Sequence changes in a minibinder against a DUF4142 domain-containing protein

The target was a DUF4142 domain-containing protein from Flavobacterium.

Target sequence: MKKVPFRKSLLATALFASIAFTSCKNETATVDSKEVAEEQNETAVENAKVVLNEAEDNSKVFIDLAEFELAQKELAVLAQKRAVSPDVKNLAKKIAEGHTASLKELSEATKERGISVPTTLTADGMSQVEALDKKKGQEFDVEYIDKAITSHRDAIQKYQGEASKVKDPEVKAWLDKKVVDLQGHFDMINNLISKSRK

Starting binder sequence: NKEARREIGKELIKLLTKYVRNPKNPEIKQEFKDFLEEYFGDYTPDELRAFLKEQFPANGYSLTPAQIEVIVELILIVLAQ

The predicted pose of the binder on its target:
């Protein structure tokens, strides 16, 4: 039988061992052994909670990053093919190259950390690509630029926020660099929008 | 096998997380303790450490060796109760 009442015996033994320690002259080291044990147990629970929360937060950040990077790459690859404006095609090429390089870096970082991340376009990413692919002509170009600037703005805000909360200095440094890369893309998109107004 | 270990590791992390977020709930603690007794009751601390080092990354969690020791300590405390 898998379940043995072995733990009940251990609990009784532990209580007996606590009494034995009290009898063994270590009174000054264990002023109240029951209170010390309860505090140690509470501390162990709190420490484990912090560890698990940090680990979950870090993994979620990398998973969300991978999903974002895959979607932005595929949208830009599509725009490189489908955009009407030469300026939009050229922007899309640069953005696709940037996100391709970022995915390579992410793959290396997550492998070193043992974190599993998406490696192919997610369902949400596929929906975004399909929605853009239904647009034609100039409407395609407008939709791509709008998606690109909005997505990069939202990602910059998100990853600045994540970097401010992360306690792992390697993860923080990685996110800070990612924010700089995304700001570069955002600036390129804004520059193109300003040029178009003229 | 790898698949069975992966499922046990996944359930361990789930029940551990549920317990540390609800530490005063006796039903949640008992569920975690029962699981630990069934699958880890005869593990040495070294065997438990090795399992956690394998299974946290396999389930998308990155822990340092010091963080693994924090989890080992808690599991041993629960098993001793």
């Amino acid at each position: 039988m898998k379940k043995v009442p072995f733990r009940k015996s251990l609990l009784a033994t532990a209580l007996f061992a606590s009494i034995a320690f009290t009898s063994c002259k270590n009174e000054t080291a264990t002023v109240d052994s029951k209170e010390v044990a309860e505090e140690q147990n509470e501390t162990a629970v709190e420490n484990a909670k912090v560890v698990l929360n940090e680990a979950e937060d870090n993994s979620k950040v990398f998973i969300d990053l991978a999903e974002f990077e895959l979607a932005q790459k595929e949208l830009a690859v599509l725009a490189q093919k489908r955009a009407v404006s030469p300026d939009v095609k050229n922007l899309a090429k640069k953005i696709a190259e940037g996100h391709t390089a970022s995915l390579k870096e992410l793959s290396e970082a997550t492998k070193e950390r043992g974190i599993s991340v998406p490696t192919t376009l997610t369902a949400d990413g596929m929906s975004q690509v399909e929605a853009l692919d239904k647009k034609k002509g100039q409407e395609f170009d407008v939709e791509y630029i709008d998606k690109a600037i909005t997505s990069h703005r939202d990602a910059i805000q998100k990853y600045q926020g994540e970097a401010s909360k992360v306690k792992d200095p390697e993860v923080k440094a990685w996110l800070d660099k990612k924010v700089v890369d995304l700001q570069g893309h955002f600036d390129m998109i804004n520059n193109l929008i300003s040029k178009s107004r003229k | 096998n790898k698949e069975a270990r992966r499922e046990i590791g996944k359930e361990l992390i789930k029940l551990l997380t549920k317990y540390v977020r609800n530490p005063k709930n006796p039903e949640i603690k008992q569920e975690f303790k029962d699981f630990l007794e069934e699958y880890f009751g005869d593990y040495t601390p070294d065997e438990l450490r090795a399992f956690l080092k394998e299974q946290f990354p396999a389930n998308g969690y990155s822990l340092t060796p010091a963080q693994i020791e924090v989890i080992v300590e808690l599991i041993l405390i629960v098993l001793a109760q």

Every structure and every effect on binding reported here came from computation, not from experiment.

Round 1. E38T with I77W was a predicted downgrade from the starting design, the first baseline. In binder helix 4, Trp77 kept the isoleucine's packing against target Asn41 and added a hydrogen bond to it, while position 38 in helix 2 had no steady contact before or after. The pose shifted, and the extra bond did not explain the loss.

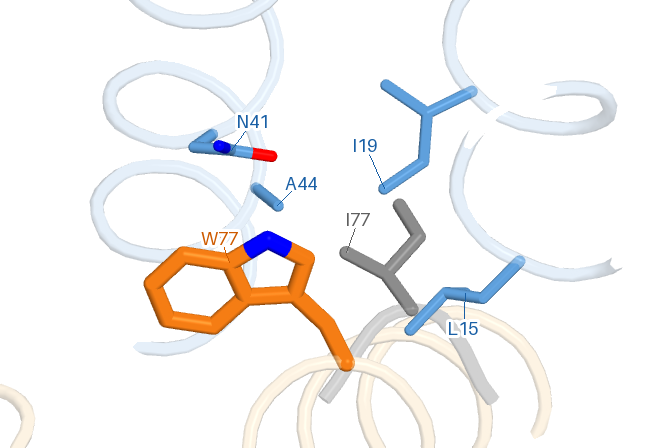
I77W beside target Leu15, Ile19, Asn41 and Ala44, with the old side chain in gray, the new one in orange and target residues in blue. These views use one predicted model apiece and draw its polar contacts as dashes; the text goes by what most predictions agree on, which may be fewer bonds.

Round 2. The E37D, S62Q variant performed on par with the baseline in the predictions and was not kept. Binder loop residue Ser62 had only grazed target Ala55 and Arg113. In a shifted pose, Gln62 formed a backbone-to-backbone hydrogen bond with Ala55, which did not involve its side chain. Position 37 in helix 2 remained without steady contact.

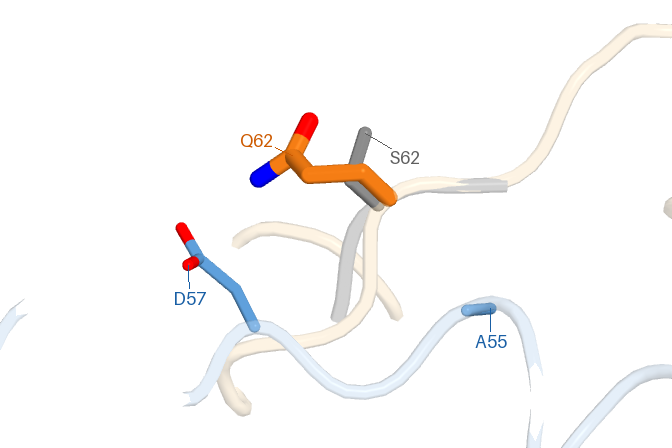
S62Q near target Ala55 and Asp57, with the old binder laid onto the new pose.

Round 3. Predicted binding with V20I and D34K worsened. In binder helix 1, Val20 had packed against target Val45 and Lys49, and the larger isoleucine also reached Ala48 and Leu52. However, the pose shifted and binder Leu63 lost target Val51, so the extra bulk may have displaced the binder. Position 34 made no steady contact in either form.

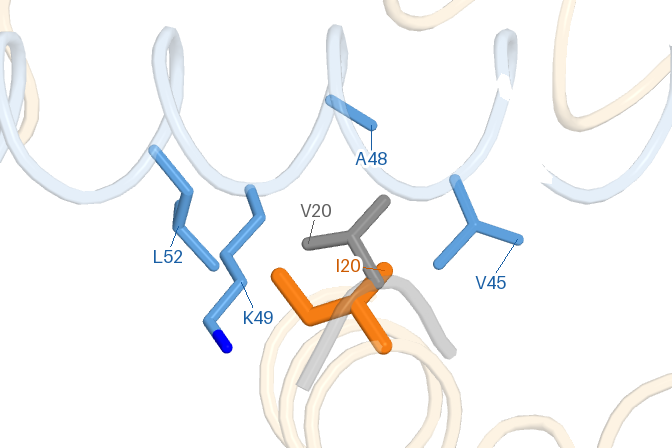
V20I with target Val45, Ala48, Lys49 and Leu52.

Round 4. For P45E with S62D, the computed verdict was neutral, and the baseline stood. Neither new acidic residue held a steady contact, nor had Pro45 in binder helix 3. As the pose shifted, binder Arg21 came against target Glu112 and the like-charged Arg113, while binder Phe56 and Ile71 left target Leu52. These gains and losses may have offset each other.

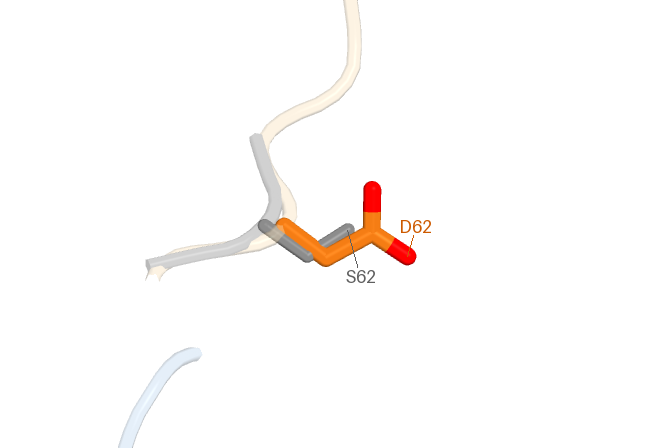
S62D, with the old binder laid onto the new pose and no target residue close enough to draw.

Round 5. With V20W and I71V, the binder was expected to bind far less tightly. No reliable pose was obtained, so the new contacts were unknown. Ile71 in binder helix 4 had covered target Ala48, Val51 and Leu52. Shortening it could have loosened this hydrophobic patch, and tryptophan could have crowded position 20.

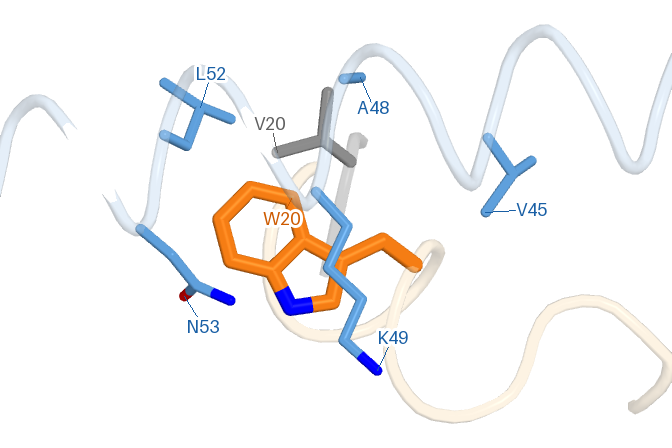
V20W with target Val45, Ala48, Lys49, Leu52 and Asn53.

Round 6. V70M with A80I amounted to a predicted downgrade, and the complex could not be modelled with confidence. In binder helix 4, Val70 had sat against target Asn47, Ala48 and Val51, whereas Ala80 had no steady partner. A long, flexible methionine may have fitted poorly where the compact valine lay, although A80I could also have contributed.

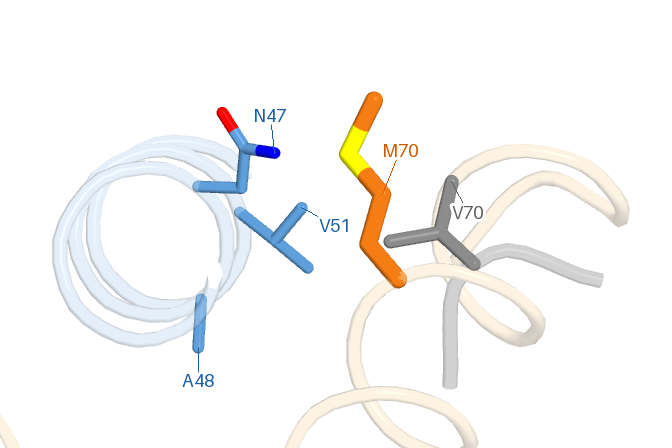
V70M with target Asn47, Ala48 and Val51.

Round 7. The T17K, Y61L variant outperformed the baseline in the predictions and replaced it. Thr17 in binder helix 1 had only brushed target Leu52, whereas the longer, positive Lys17 formed a salt bridge with target Glu56. In the loop, Leu61 preserved the tyrosine's packing against target Ala55 and Glu56. The pose shifted, and binder Gly60 gained a backbone-to-backbone hydrogen bond with target Gly114. Charge pairing and a smaller loop residue could each have helped.

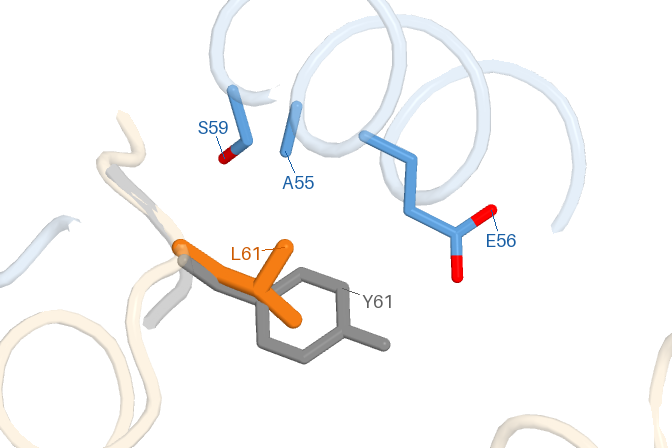
Y61L with target Ala55, Glu56 and Ser59.

Round 8. Modelled binding with G60Y and L61I worsened. Binder Tyr60 kept the backbone hydrogen bond to target Ser59 and packed against Ser116, but lost the bond to Gly114. Ile61, which branches nearer the backbone than leucine, left target Glu56 and scarcely reached Ala55. Binder Ser62 gained contacts with target Ile115 and the Arg113 backbone, but binder Arg21 and Leu63 lost target Asn53 and Val51, respectively. The loop apparently fitted less well.

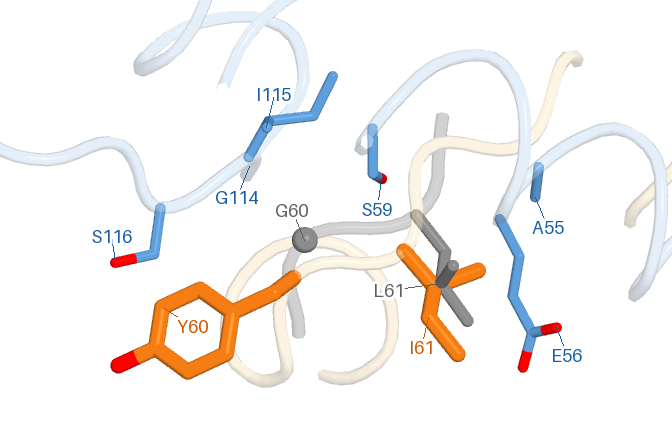
G60Y and L61I with target Ala55, Glu56, Ser59, Gly114, Ile115 and Ser116.

Round 9. For F56L with L61M, the computed verdict was a loss. In binder helix 3, the smaller Leu56 gave up the phenylalanine's contact with target Leu52, and Met61 traded target Glu56 for Leu52. In the shifted pose, binder Gly60 exchanged its hydrogen bonds to target Ser59 and Gly114 for one to Arg113, and binder Ser62 moved from Arg113 to Asp168. Binder Val20 also reached Leu52, but the new contacts seemingly did not compensate.

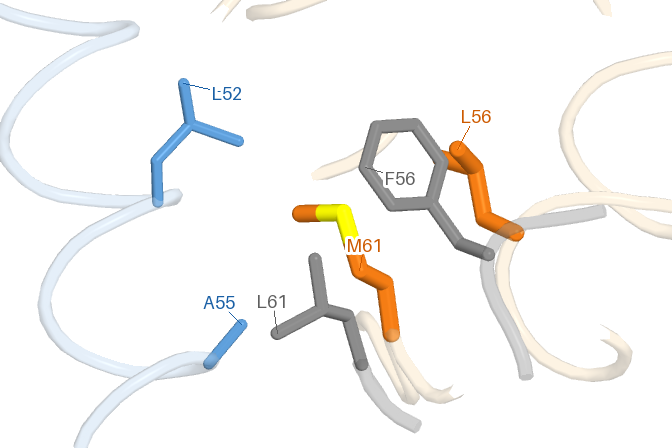
L61M and F56L with target Leu52 and Ala55, with the old binder laid onto the new pose.

Round 10. With Y19R and Q67M, the binder was expected to bind about as tightly, and neither change was kept. In binder helix 4, Gln67 had packed against target Val51 and hydrogen-bonded to Glu54, whereas methionine packed against both and Ala55. In helix 1, Arg19 retained little of the tyrosine's contact with target Val45. Elsewhere, binder Val20 and Ser62 gained contacts, while Arg21, Pro23 and Phe56 lost some. Opposing effects may have cancelled.

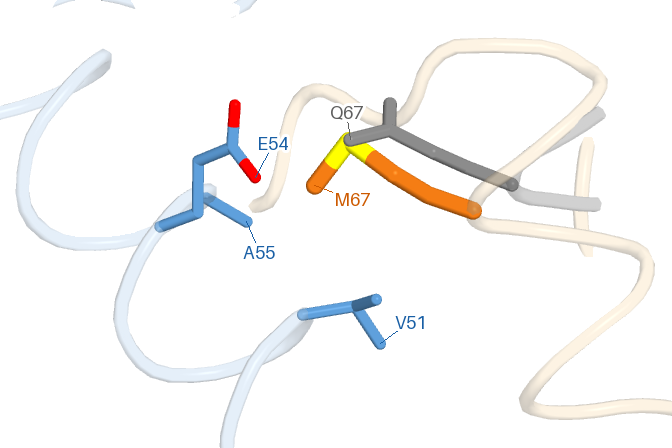
Q67M with target Val51, Glu54 and Ala55.

Round 11. P57H with S62K was a predicted upgrade and became the baseline. Pro57 in binder helix 3 had lain at the fringe of target Arg113 and Gly114, whereas histidine packed against Arg113 and hydrogen-bonded to the Glu112 backbone. Binder Lys62 kept the serine's packing against Arg113 but exchanged the hydrogen bond for a salt bridge with target Glu170. The new polar contacts plausibly outweighed repulsion between Lys62 and Arg113.

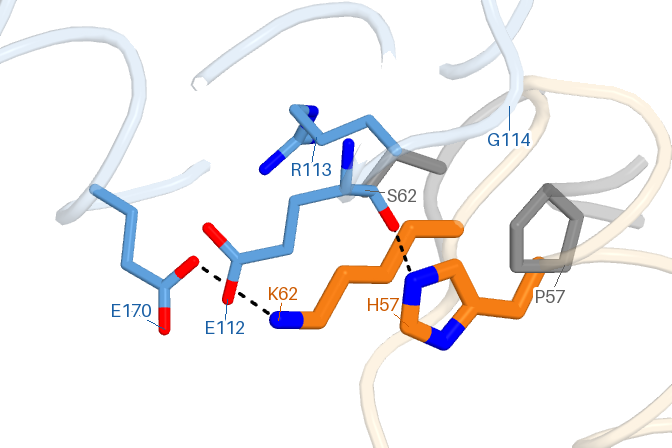
S62K and P57H with target Glu112, Arg113, Gly114 and Glu170.

Round 12. The V20R, V70F variant performed far worse than the baseline in the predictions and gave no dependable pose. Both binder valines had packed against the target helix spanning Val45 to Val51. Crowding was a plausible cause at either site, and Arg20 would also have brought positive charge toward target Lys49.

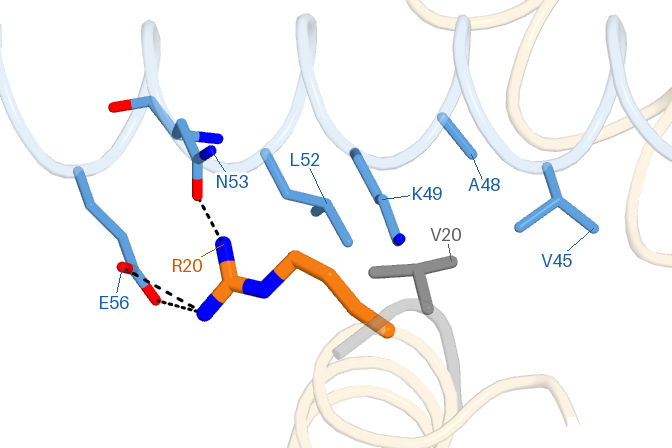
V20R with target Val45, Ala48, Lys49, Leu52, Asn53 and Glu56.

Round 13. Predicted binding with K17R and E47Q held, and the baseline was retained. Binder Arg17 preserved the salt bridge with target Glu56, though not the lysine's packing against it, suggesting that either positive residue could serve. Position 47 in binder helix 3 had no steady contact in either form.

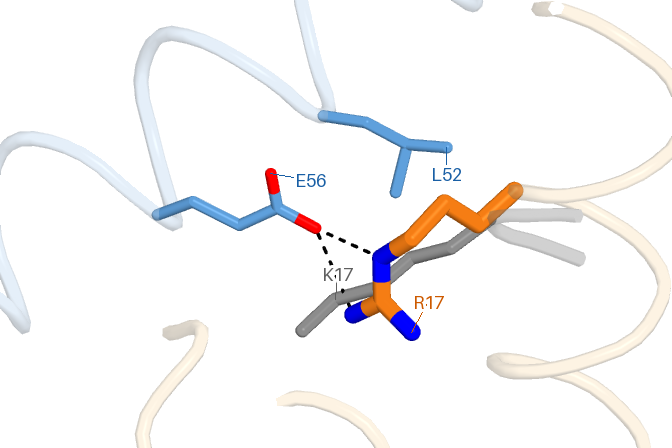
K17R with target Leu52 and Glu56.

Round 14. For H57K with Q67M, the computed verdict was a gain, and both changes were carried forward. Binder Lys57 replaced the histidine's contacts with a salt bridge to target Glu112. Met67 again traded the glutamine's hydrogen bond for broader packing across target Val51, Glu54 and Ala55. Binder Thr64 gained target Asp168, while binder Leu63 lost Val51. Because Q67M had also been part of the neutral round 10, its own contribution remained uncertain.

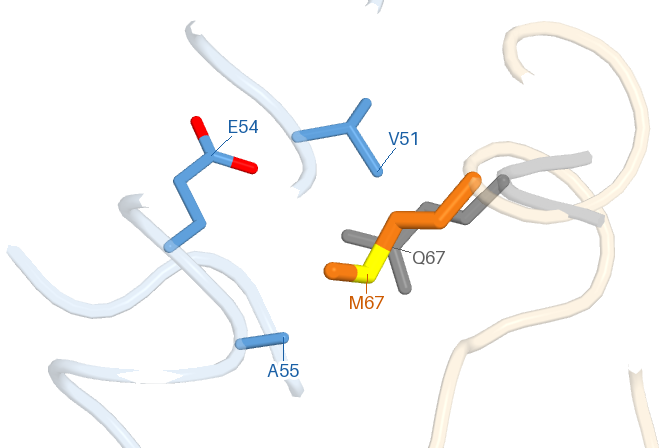
Q67M with target Val51, Glu54 and Ala55.

Round 15. With R21L and A80G, the binder was expected to bind about as tightly, and the baseline stayed. In binder helix 1, Leu21 lost the arginine's hydrogen bond to target Asn53 and salt bridge to Glu56, and only skimmed Lys49. Binder Gly80 lost the alanine's packing against target Leu15, and the pose shifted. These contacts appeared dispensable, perhaps partly because binder Lys17 also paired with Glu56.

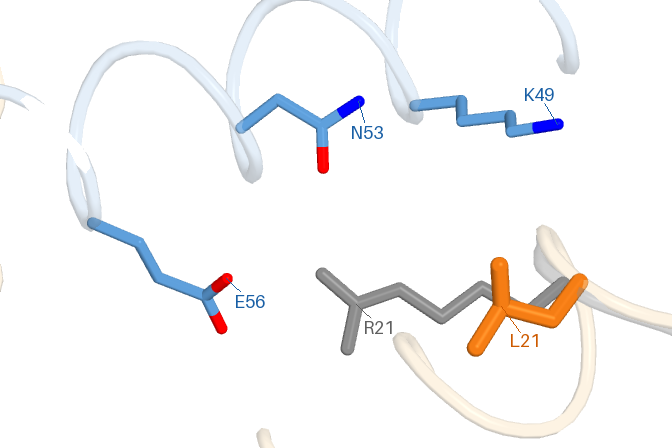
R21L with target Lys49, Asn53 and Glu56.

Round 16. M67Q with L74A proved a predicted downgrade. Binder Gln67 packed only against target Val51 and did not recover its earlier hydrogen bond. Leu74 had covered target Ala44, Val45 and Ala48, a surface that alanine hardly reached. Binder Leu48, Leu63 and Glu73 gained contacts, while Pro23 and Thr64 lost theirs. Thinner hydrophobic packing along helix 4 was the likely cause, though the two changes could not be separated.

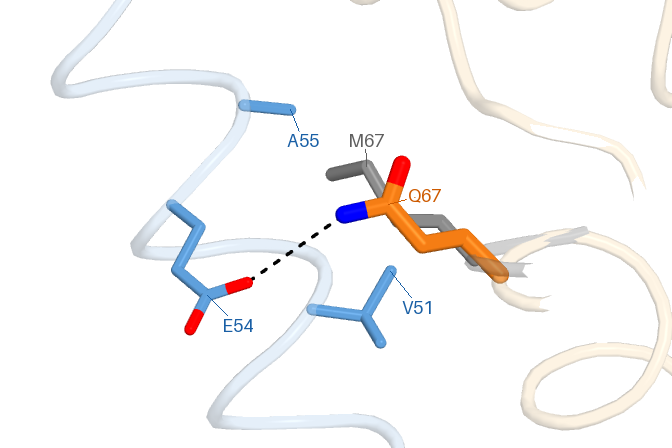
M67Q with target Val51, Glu54 and Ala55.

Round 17. The E38K, L61V variant fell far below the baseline in the predictions. Binder Val61 kept target Ala55 but, like isoleucine earlier, lost Glu56. Lys38 gave up only a faint contact with target Val4. The pose shifted, and binder Thr64, Met67 and Ile71 lost target Asp168, Ala55 and Ala48, respectively. The shorter loop residue may have unsettled the neighbouring helix, although the charge reversal could not be excluded.

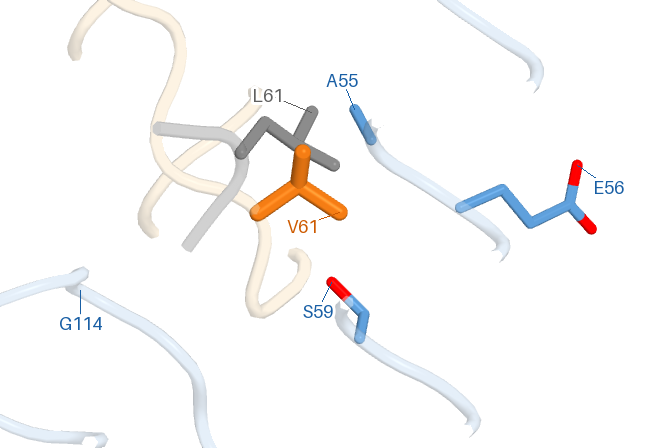
L61V with target Ala55, Glu56, Ser59 and Gly114.

Round 18. Modelled binding with L61M and Q81R worsened. Binder Met61 kept target Ala55 and Glu56 and added Leu52, while the terminal Arg81 stayed marginal, near target Asn41 and now Ala37. The pose shifted, as with Met61 in round 9, but the contacts did not account for the loss.

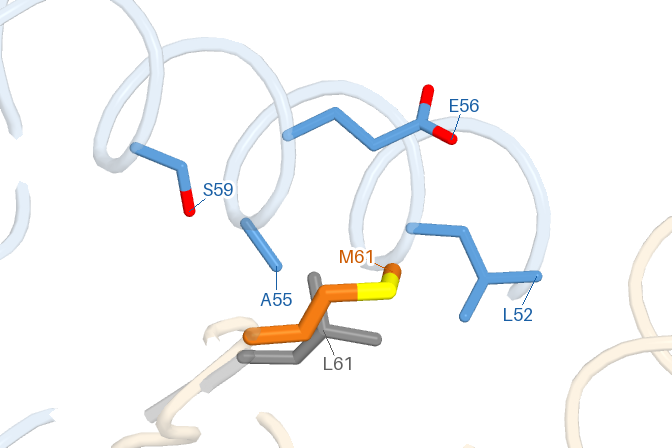
L61M with target Leu52, Ala55, Glu56 and Ser59.

The best design was that of round 14, which differed from the start by T17K, P57K, Y61L, S62K and Q67M. It was predicted to bind far better than the start, with a confidently modelled interface.

Final binder sequence: NKEARREIGKELIKLLKKYVRNPKNPEIKQEFKDFLEEYFGDYTPDELRAFLKEQFKANGLKLTPAMIEVIVELILIVLAQ

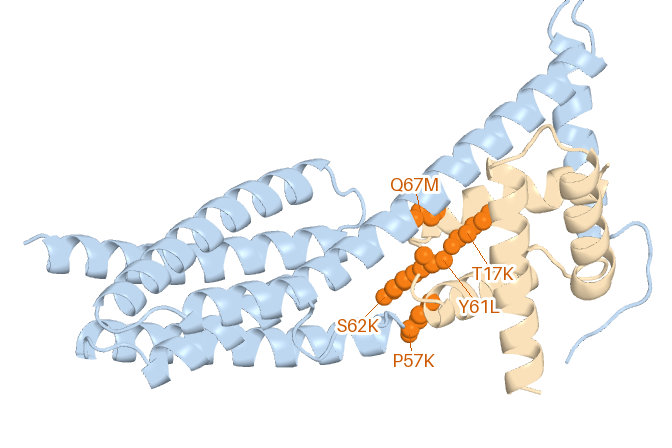
The whole final complex, with the target in pale blue, the binder in pale orange and side chains that differ from the start as orange spheres.

The predictions favored close hydrophobic packing along the target helix from Ala44 to Glu56. Binder Leu16, Tyr19, Val20 and Pro23 supplied it on one side, together with Phe56, Leu61, Met67, Val70, Ile71 and Leu74. Binder Pro45, Leu76, Ile77, Leu79 and Ala80 formed a second patch against target Leu11 and Leu15. Around the core, the predictions favored long, positive side chains facing acidic target residues: lysine or arginine at 17 for Glu56, lysine at 57 for Glu112 and lysine at 62 for Glu170. In the loop, they favored glycine at 60, with its backbone bonded to target Ser59 and Gly114, and leucine at 61.

The predictions disfavored variants with residues larger than valine at 20 or 70, smaller residues at 56, 71 or 74, or isoleucine, valine or methionine at 61. Every change was tested with a partner, so these preferences were inferences, and additional contacts did not by themselves ensure better predicted binding.